Target, a DUF2384 domain-containing protein from Erythrobacteraceae: MKFRRSHTEKLAPDSARRQGNITRLALTLLGRETAIDFLNSENASLGARPLDLAIASEDGCASVEAELGRMTCRQPGAR

Starting design, an 82-residue minibinder: MVSLEEAFEVLKELMFNRIKRAKNGEEAISLLDQYADVIWDIVEEEIERNGEYSESAERIAEKYIEEIEDAVEYFIEKIEKR

In silico complex, binder last:
Amino acid sequence: MKFRRSHTEKLAPDSARRQGNITRLALTLLGRETAIDFLNSENASLGARPLDLAIASEDGCASVEAELGRMTCRQPGAR
Amino acid sequence: MVSLEEAFEVLKELMFNRIKRAKNGEEAISLLDQYADVIWDIVEEEIERNGEYSESAERIAEKYIEEIEDAVEYFIEKIEKR
Repeated sequence: MKFRRSHTEKLAPDSARRQGNITRLALTLLGRETAIDFLNSENASLGARPLDLAIASEDGCASVEAELGRMTCRQPGAR
Repeated sequence: MVSLEEAFEVLKELMFNRIKRAKNGEEAISLLDQYADVIWDIVEEEIERNGEYSESAERIAEKYIEEIEDAVEYFIEKIEKR
């Protein structure tokens, strides 16, 4: 394995996992083009680009996941 | 249902957009390192899920990382020629 086993350690493993997870989730729920647009575009509800939020923190990633749930559900139930 | 290639293609497009916004070569290199971390994390998950090493997953990962390496190299070359 050239990259992993050739001495490179992950610099930010938690951020890398969040980025991969959120990207695959968005791709699954929205499809390729919409997932790219969503993750890369300023989102008014989130106040930032979703990808940037997911990379920055677990809380940011959770907010993006919640927004994806709202986008793909008919209407989340009221409490 | 999402294939490795579909996931990597999306990650690549996202990373191209981030490289375009990089302030300098240092940031672009950091983005390459981050991209490599993500790609290999996904490959590791795939190997764990299948219970065995996959040469095809490794080759796909190398292809996508090379594309971003090229993009970062081009970006740095552009800013250094100024």

The site spans the target's N-terminal loop and neighboring helices. It offers nonpolar side chains, including Phe3, Leu27, Ile36, Leu39 and Leu51, among basic ones such as Lys10, Arg17, Arg24 and Arg32. The starting design, our first reference, meets it mainly through helices 1 and 2. All structures and binding effects here are computed predictions, not measurements.

## Variant 1: E9R, Q34R, E62L

Together, E9R, Q34R and E62L sharply reduce predicted affinity. In helix 1, the binder's Arg9 places a positive charge beside target Arg32. In helix 2, Arg34 lies against target Ile55, giving up Gln34's hydrogen bond to target Gln19, while Leu62 in helix 3 reaches target Phe3. Charge repulsion may contribute, but the three effects cannot be separated.

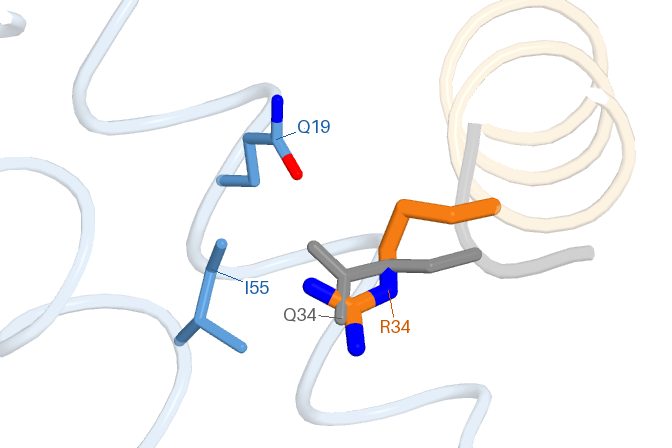
Q34R near target Gln19 and Ile55, with the old side chain gray, the new one orange and target residues blue. Throughout, dashed lines are the polar contacts of just the one model drawn; the text goes by what most predictions agree on, which may be fewer bonds.

## Variant 2: A7G, E13R, L14I

The variant carrying A7G, E13R and L14I is predicted to associate far less readily than the reference. These helix 1 positions normally contact the target: Ala7 at Arg24, Glu13 at Ile36, and Leu14 at Ile36, Leu39 and Leu51. The variant has no reliable modeled placement, so its contacts are unknown.

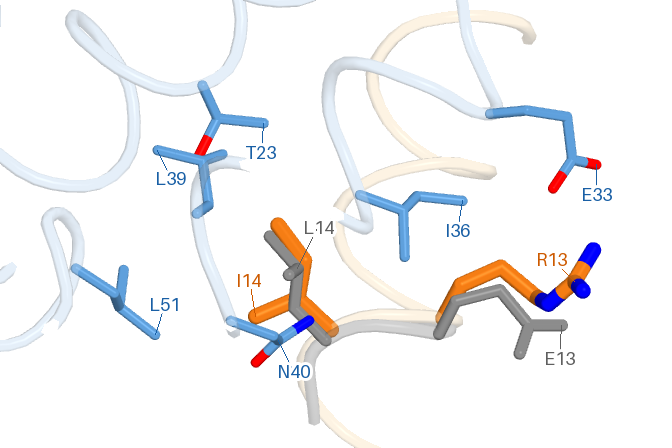
L14I and E13R with target Ile36, Leu39 and Leu51.

## Variant 3: V2P, L32I

Checked computationally, V2P with L32I looks like an upgrade. Near the binder's N-terminus, Val2 rests on target Leu27 and Thr28, whereas Pro2 meets Arg24 and Leu27. In helix 2, Ile32 reaches target Phe3, where Leu32 has no consistent partner. A stiffer terminus or the added nonpolar contact could be responsible. Both changes enter the reference.

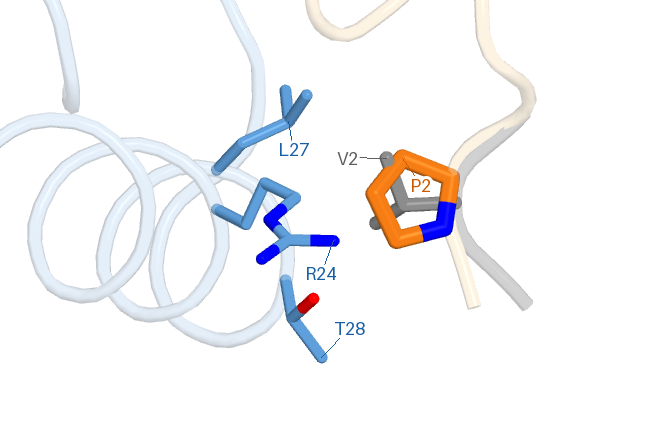
V2P beside target Arg24, Leu27 and Thr28.

## Variant 4: V38L

With V38L, the binder is expected to be a much looser partner. Val38, in helix 2, sits against target Ala16 and Gln19; with leucine, the complex cannot be modeled with confidence. Plausibly there is too little room against the target helix for a longer side chain.

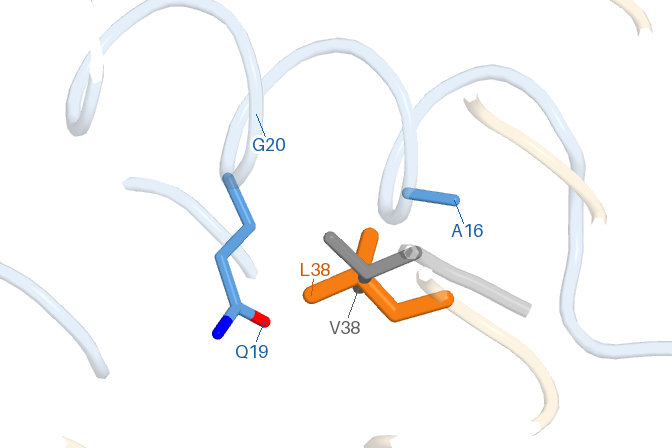
V38L with target Ala16, Gln19 and Gly20.

## Variant 5: D33E

For predicted binding, D33E is beneficial. Asp33, in helix 2, touches target Leu11 and forms a salt bridge and backbone hydrogen bond with target Arg5. Glu33 instead lies against target Phe3 and Leu11. Elsewhere, binder Ile29 reaches target Met1, and binder Glu46 pairs with target Arg24. The extra methylene may let the target's loop settle more favorably. This variant becomes the reference.

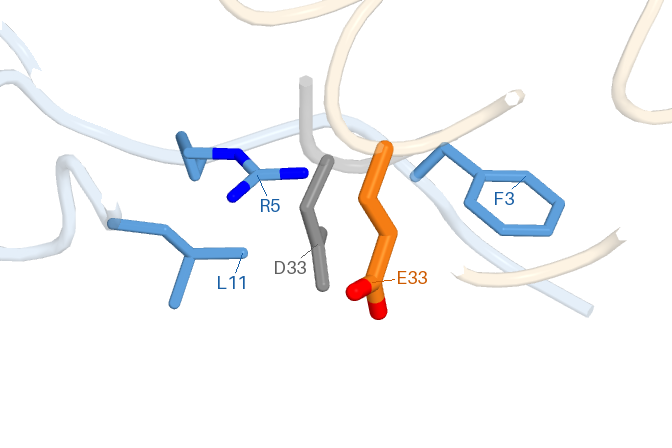
D33E among target Phe3, Arg5 and Leu11.

## Variant 6: Q34T

The Q34T substitution reduces predicted affinity. In the current reference, binder Gln34 only grazes target Gln19 and Ile55, and Thr34 grazes Gln19 alone. Such faint contacts explain little, although binder Glu44 also loses its salt bridge to target Lys10.

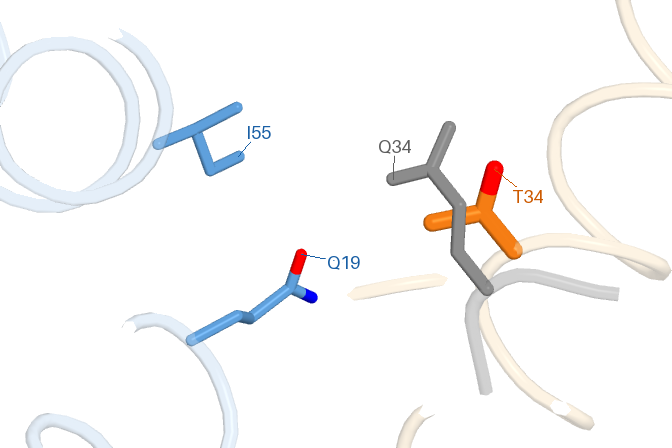
Q34T near target Gln19 and Ile55.

## Variant 7: L14F

The L14F variant is predicted to associate less readily than the reference. The binder's Phe14 keeps leucine's contacts with target Ile36, Leu39 and Leu51 and adds Thr23 and Asn40. More contact need not mean a better fit: the rigid ring may crowd this nonpolar patch.

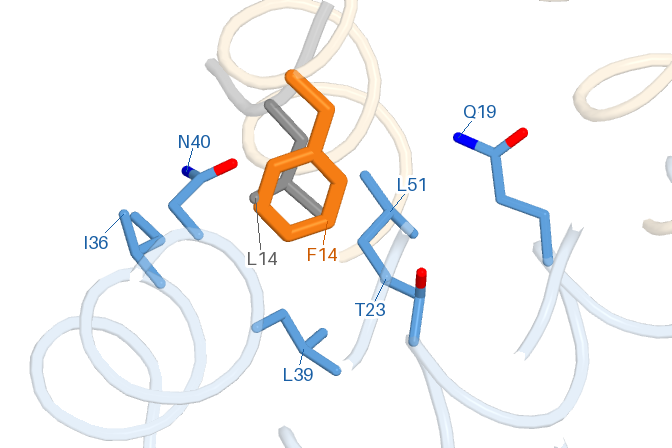
L14F among target Thr23, Ile36, Leu39, Asn40 and Leu51.

## Variant 8: E9T

In the models, E9T looks like a downgrade. Binder Glu9 only brushes target Arg32, while Thr9 sits against it but carries no charge. Losing an acid near this arginine may cost more than the contact repays, consistent with the poor showing of the Arg9 variant.

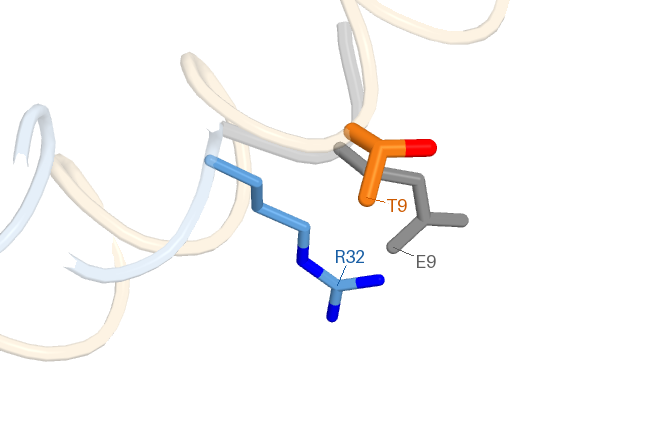
E9T beside target Arg32.

## Variant 9: E13N

Introducing E13N is expected to make the binder a far looser partner. Its Asn13 touches target Ile36 just as Glu13 does, so that contact does not explain the drop. The change removes negative charge near target Arg32, and salt bridges from binder Asp41 to target Arg17 and binder Glu44 to target Lys10 disappear. Charge may matter here, as it may for E13R.

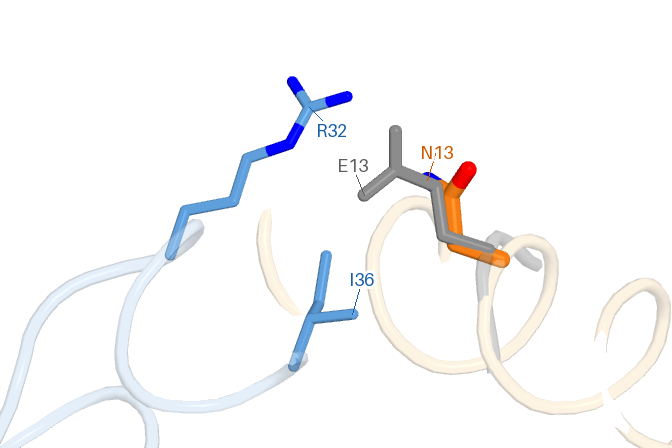
E13N with target Arg32 and Ile36.

## Variant 10: N17G, S30D, Y35F

For predicted binding, the combination of N17G, S30D and Y35F is detrimental. In helix 1, Asn17 rests on target Asn40, which Gly17 scarcely reaches. Binder positions 30 and 35 have no lasting target contact before or after. Glycine removes a side chain and may loosen the helix, but is not tested alone.

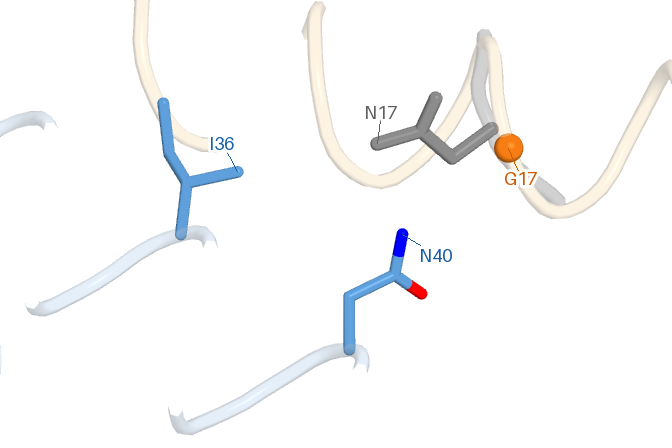
N17G near target Ile36 and Asn40.

## Variant 11: E69N

The E69N substitution lowers predicted affinity. From helix 3, binder Glu69 lies against target Lys2 and Phe3 and hydrogen-bonds to the Phe3 backbone. Asn69 keeps none of these contacts, suggesting that holding this basic loop takes glutamate's reach, its charge, or both.

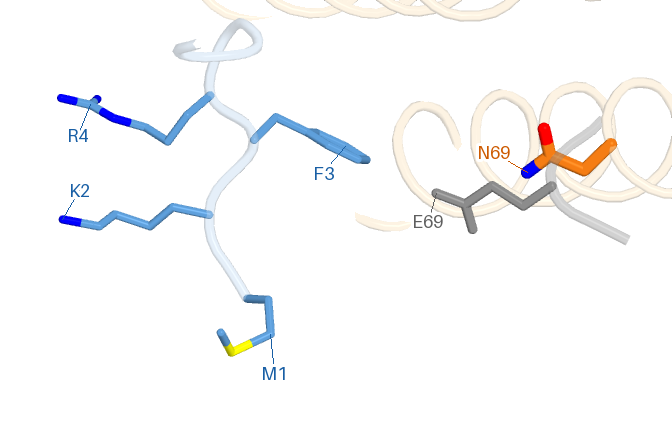
E69N with target Met1, Lys2, Phe3 and Arg4.

## Variant 12: D41Y, I42S

The variant with D41Y and I42S is predicted to associate much less readily than the reference. In helix 2, Tyr41 replaces Asp41's salt bridge to target Arg17 with a hydrogen bond. Binder Ile42 covers target Gly20 and Arg24, but the small, polar Ser42 holds neither. Either loss could matter.

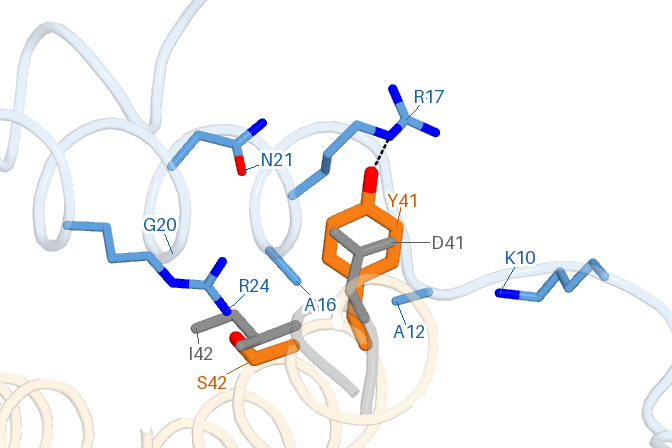
D41Y and I42S with target Arg17, Gly20 and Arg24.

## Variant 13: E44Y, I65Y, E73I

Computationally, E44Y with I65Y and E73I looks like a major downgrade. In helix 2, Glu44 hydrogen-bonds to target His7 and pairs with target Lys10; Tyr44 makes only a hydrogen bond to the His7 backbone. Binder positions 65 and 73, in helix 3, make marginal contact at most, before or after. Removing two acids may suit this basic target poorly.

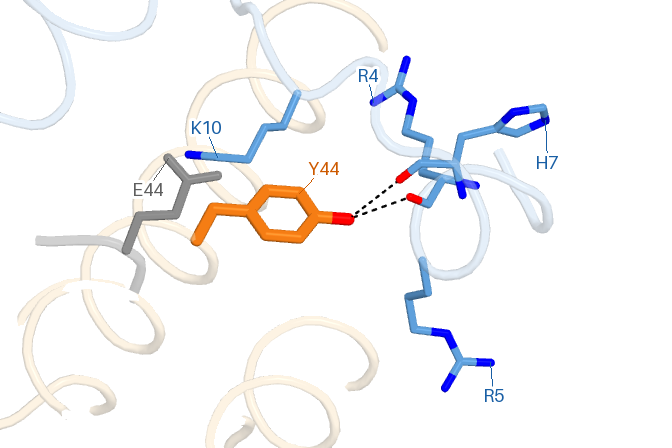
E44Y with target Arg4, Arg5, His7 and Lys10.

## Variant 14: I42V, V72I

With I42V and V72I, the binder is expected to be a looser partner. Its Val42 retains target Arg24 but no longer reaches Gly20, while position 72 in helix 3 touches target Phe3 either way. As with serine, a smaller residue at 42 may leave a gap, although neither change is isolated.

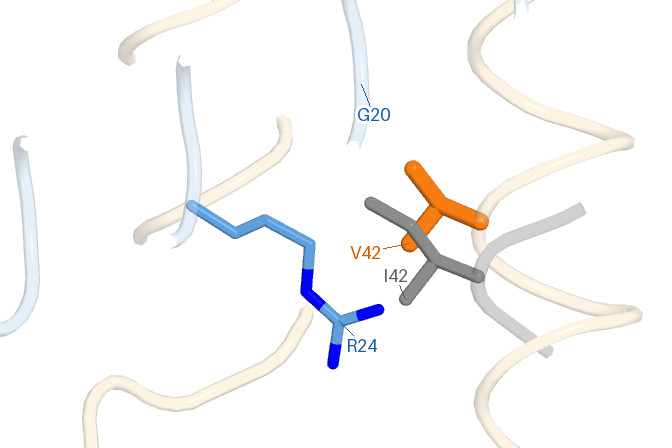
I42V beside target Gly20 and Arg24.

## Variant 15: M15L, D41Y, N50P

For predicted binding, M15L, D41Y and N50P together are beneficial. The binder's Tyr41 gives up the salt bridge to target Arg17, but spreads across Ala12, Arg17 and Asn21 and hydrogen-bonds to Asn21. Leu15 in helix 1 and Pro50 in a loop, like their predecessors, make no regular target contact, though they could influence the binder's fold. All three are carried forward. Tyr41 is evidently tolerated with Ile42 intact, which casts suspicion on I42S in variant 12.

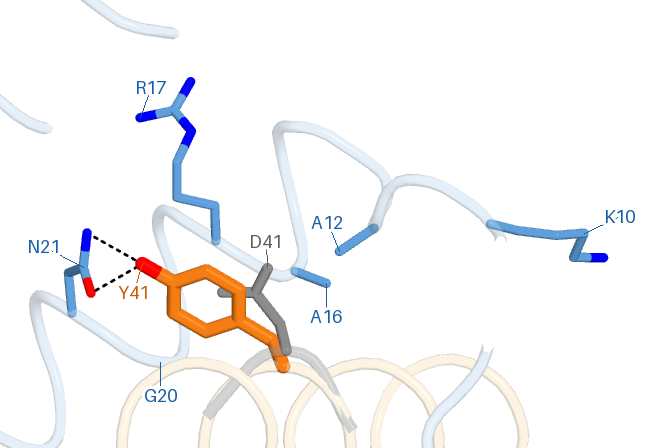
D41Y with target Ala12, Arg17 and Asn21.

## Variant 16: S30D, Q34H

Together, S30D and Q34H reduce predicted affinity. Binder position 30 still has no stable partner. Binder His34 goes beyond Gln34's faint contacts, touching target Ser15, Ala16 and Ile55 and hydrogen-bonding to Gln19. However, binder Arg21 loses its hydrogen bond to target Asn40, so the local gain may come at a cost elsewhere.

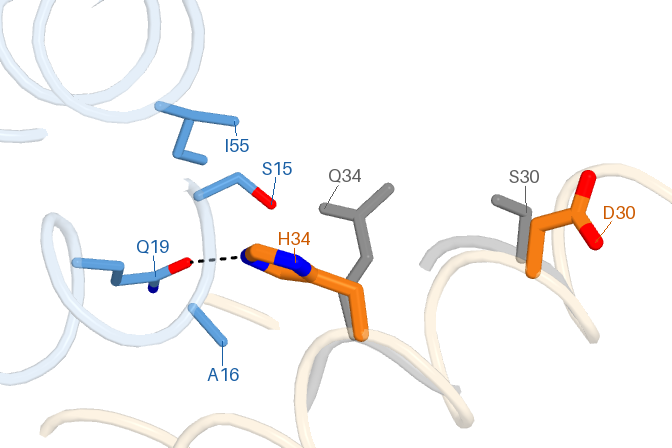
Q34H and S30D, with target Ser15, Ala16, Gln19 and Ile55.

## What the predictions favor

The best design is variant 15, which carries V2P, M15L, L32I, D33E, D41Y and N50P and is predicted to bind far better than the start, with a confidently modeled interface.

Final sequence: MPSLEEAFEVLKELLFNRIKRAKNGEEAISLIEQYADVIWYIVEEEIERPGEYSESAERIAEKYIEEIEDAVEYFIEKIEKR

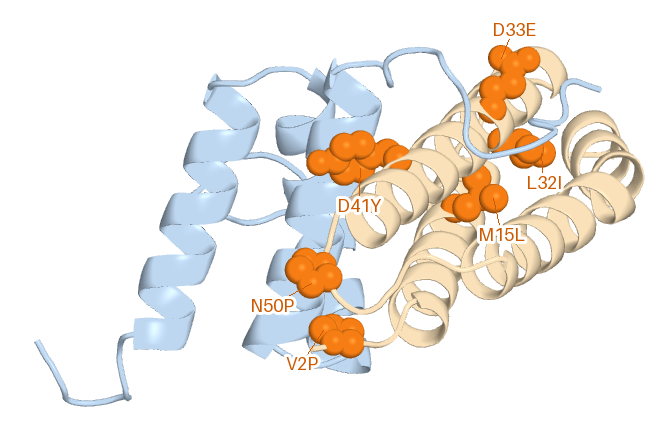
The final complex, with the target pale blue, the binder pale orange and side chains that differ from the start as orange spheres.

The predictions favor closely fitted nonpolar side chains against the target's helices. Binder Pro2 and Val10 cover target Leu27, Leu14 meets target Ile36, Leu39 and Leu51, and Val38 meets target Ala16. Binder Ile42 lies on target Arg24, with room next door for Tyr41 to reach target Asn21.

Around these contacts, they favor acids. In the final model, binder Glu9 and Glu13 pair with target Arg32, Asp37 with Arg4, and Glu46 with Arg24. Along the target's loop, binder Glu44 holds His7 and Thr8, and Glu69 meets Phe3. Glutamate is also preferred to aspartate at binder position 33, and no tested replacement of binder Gln34 appears in an improved variant.

On the binder, the predictions argue against larger side chains at 14 and 38, removing the acids at 9, 13 and 69, and, less certainly, shrinking Ile42 or placing positive charge near target Arg32.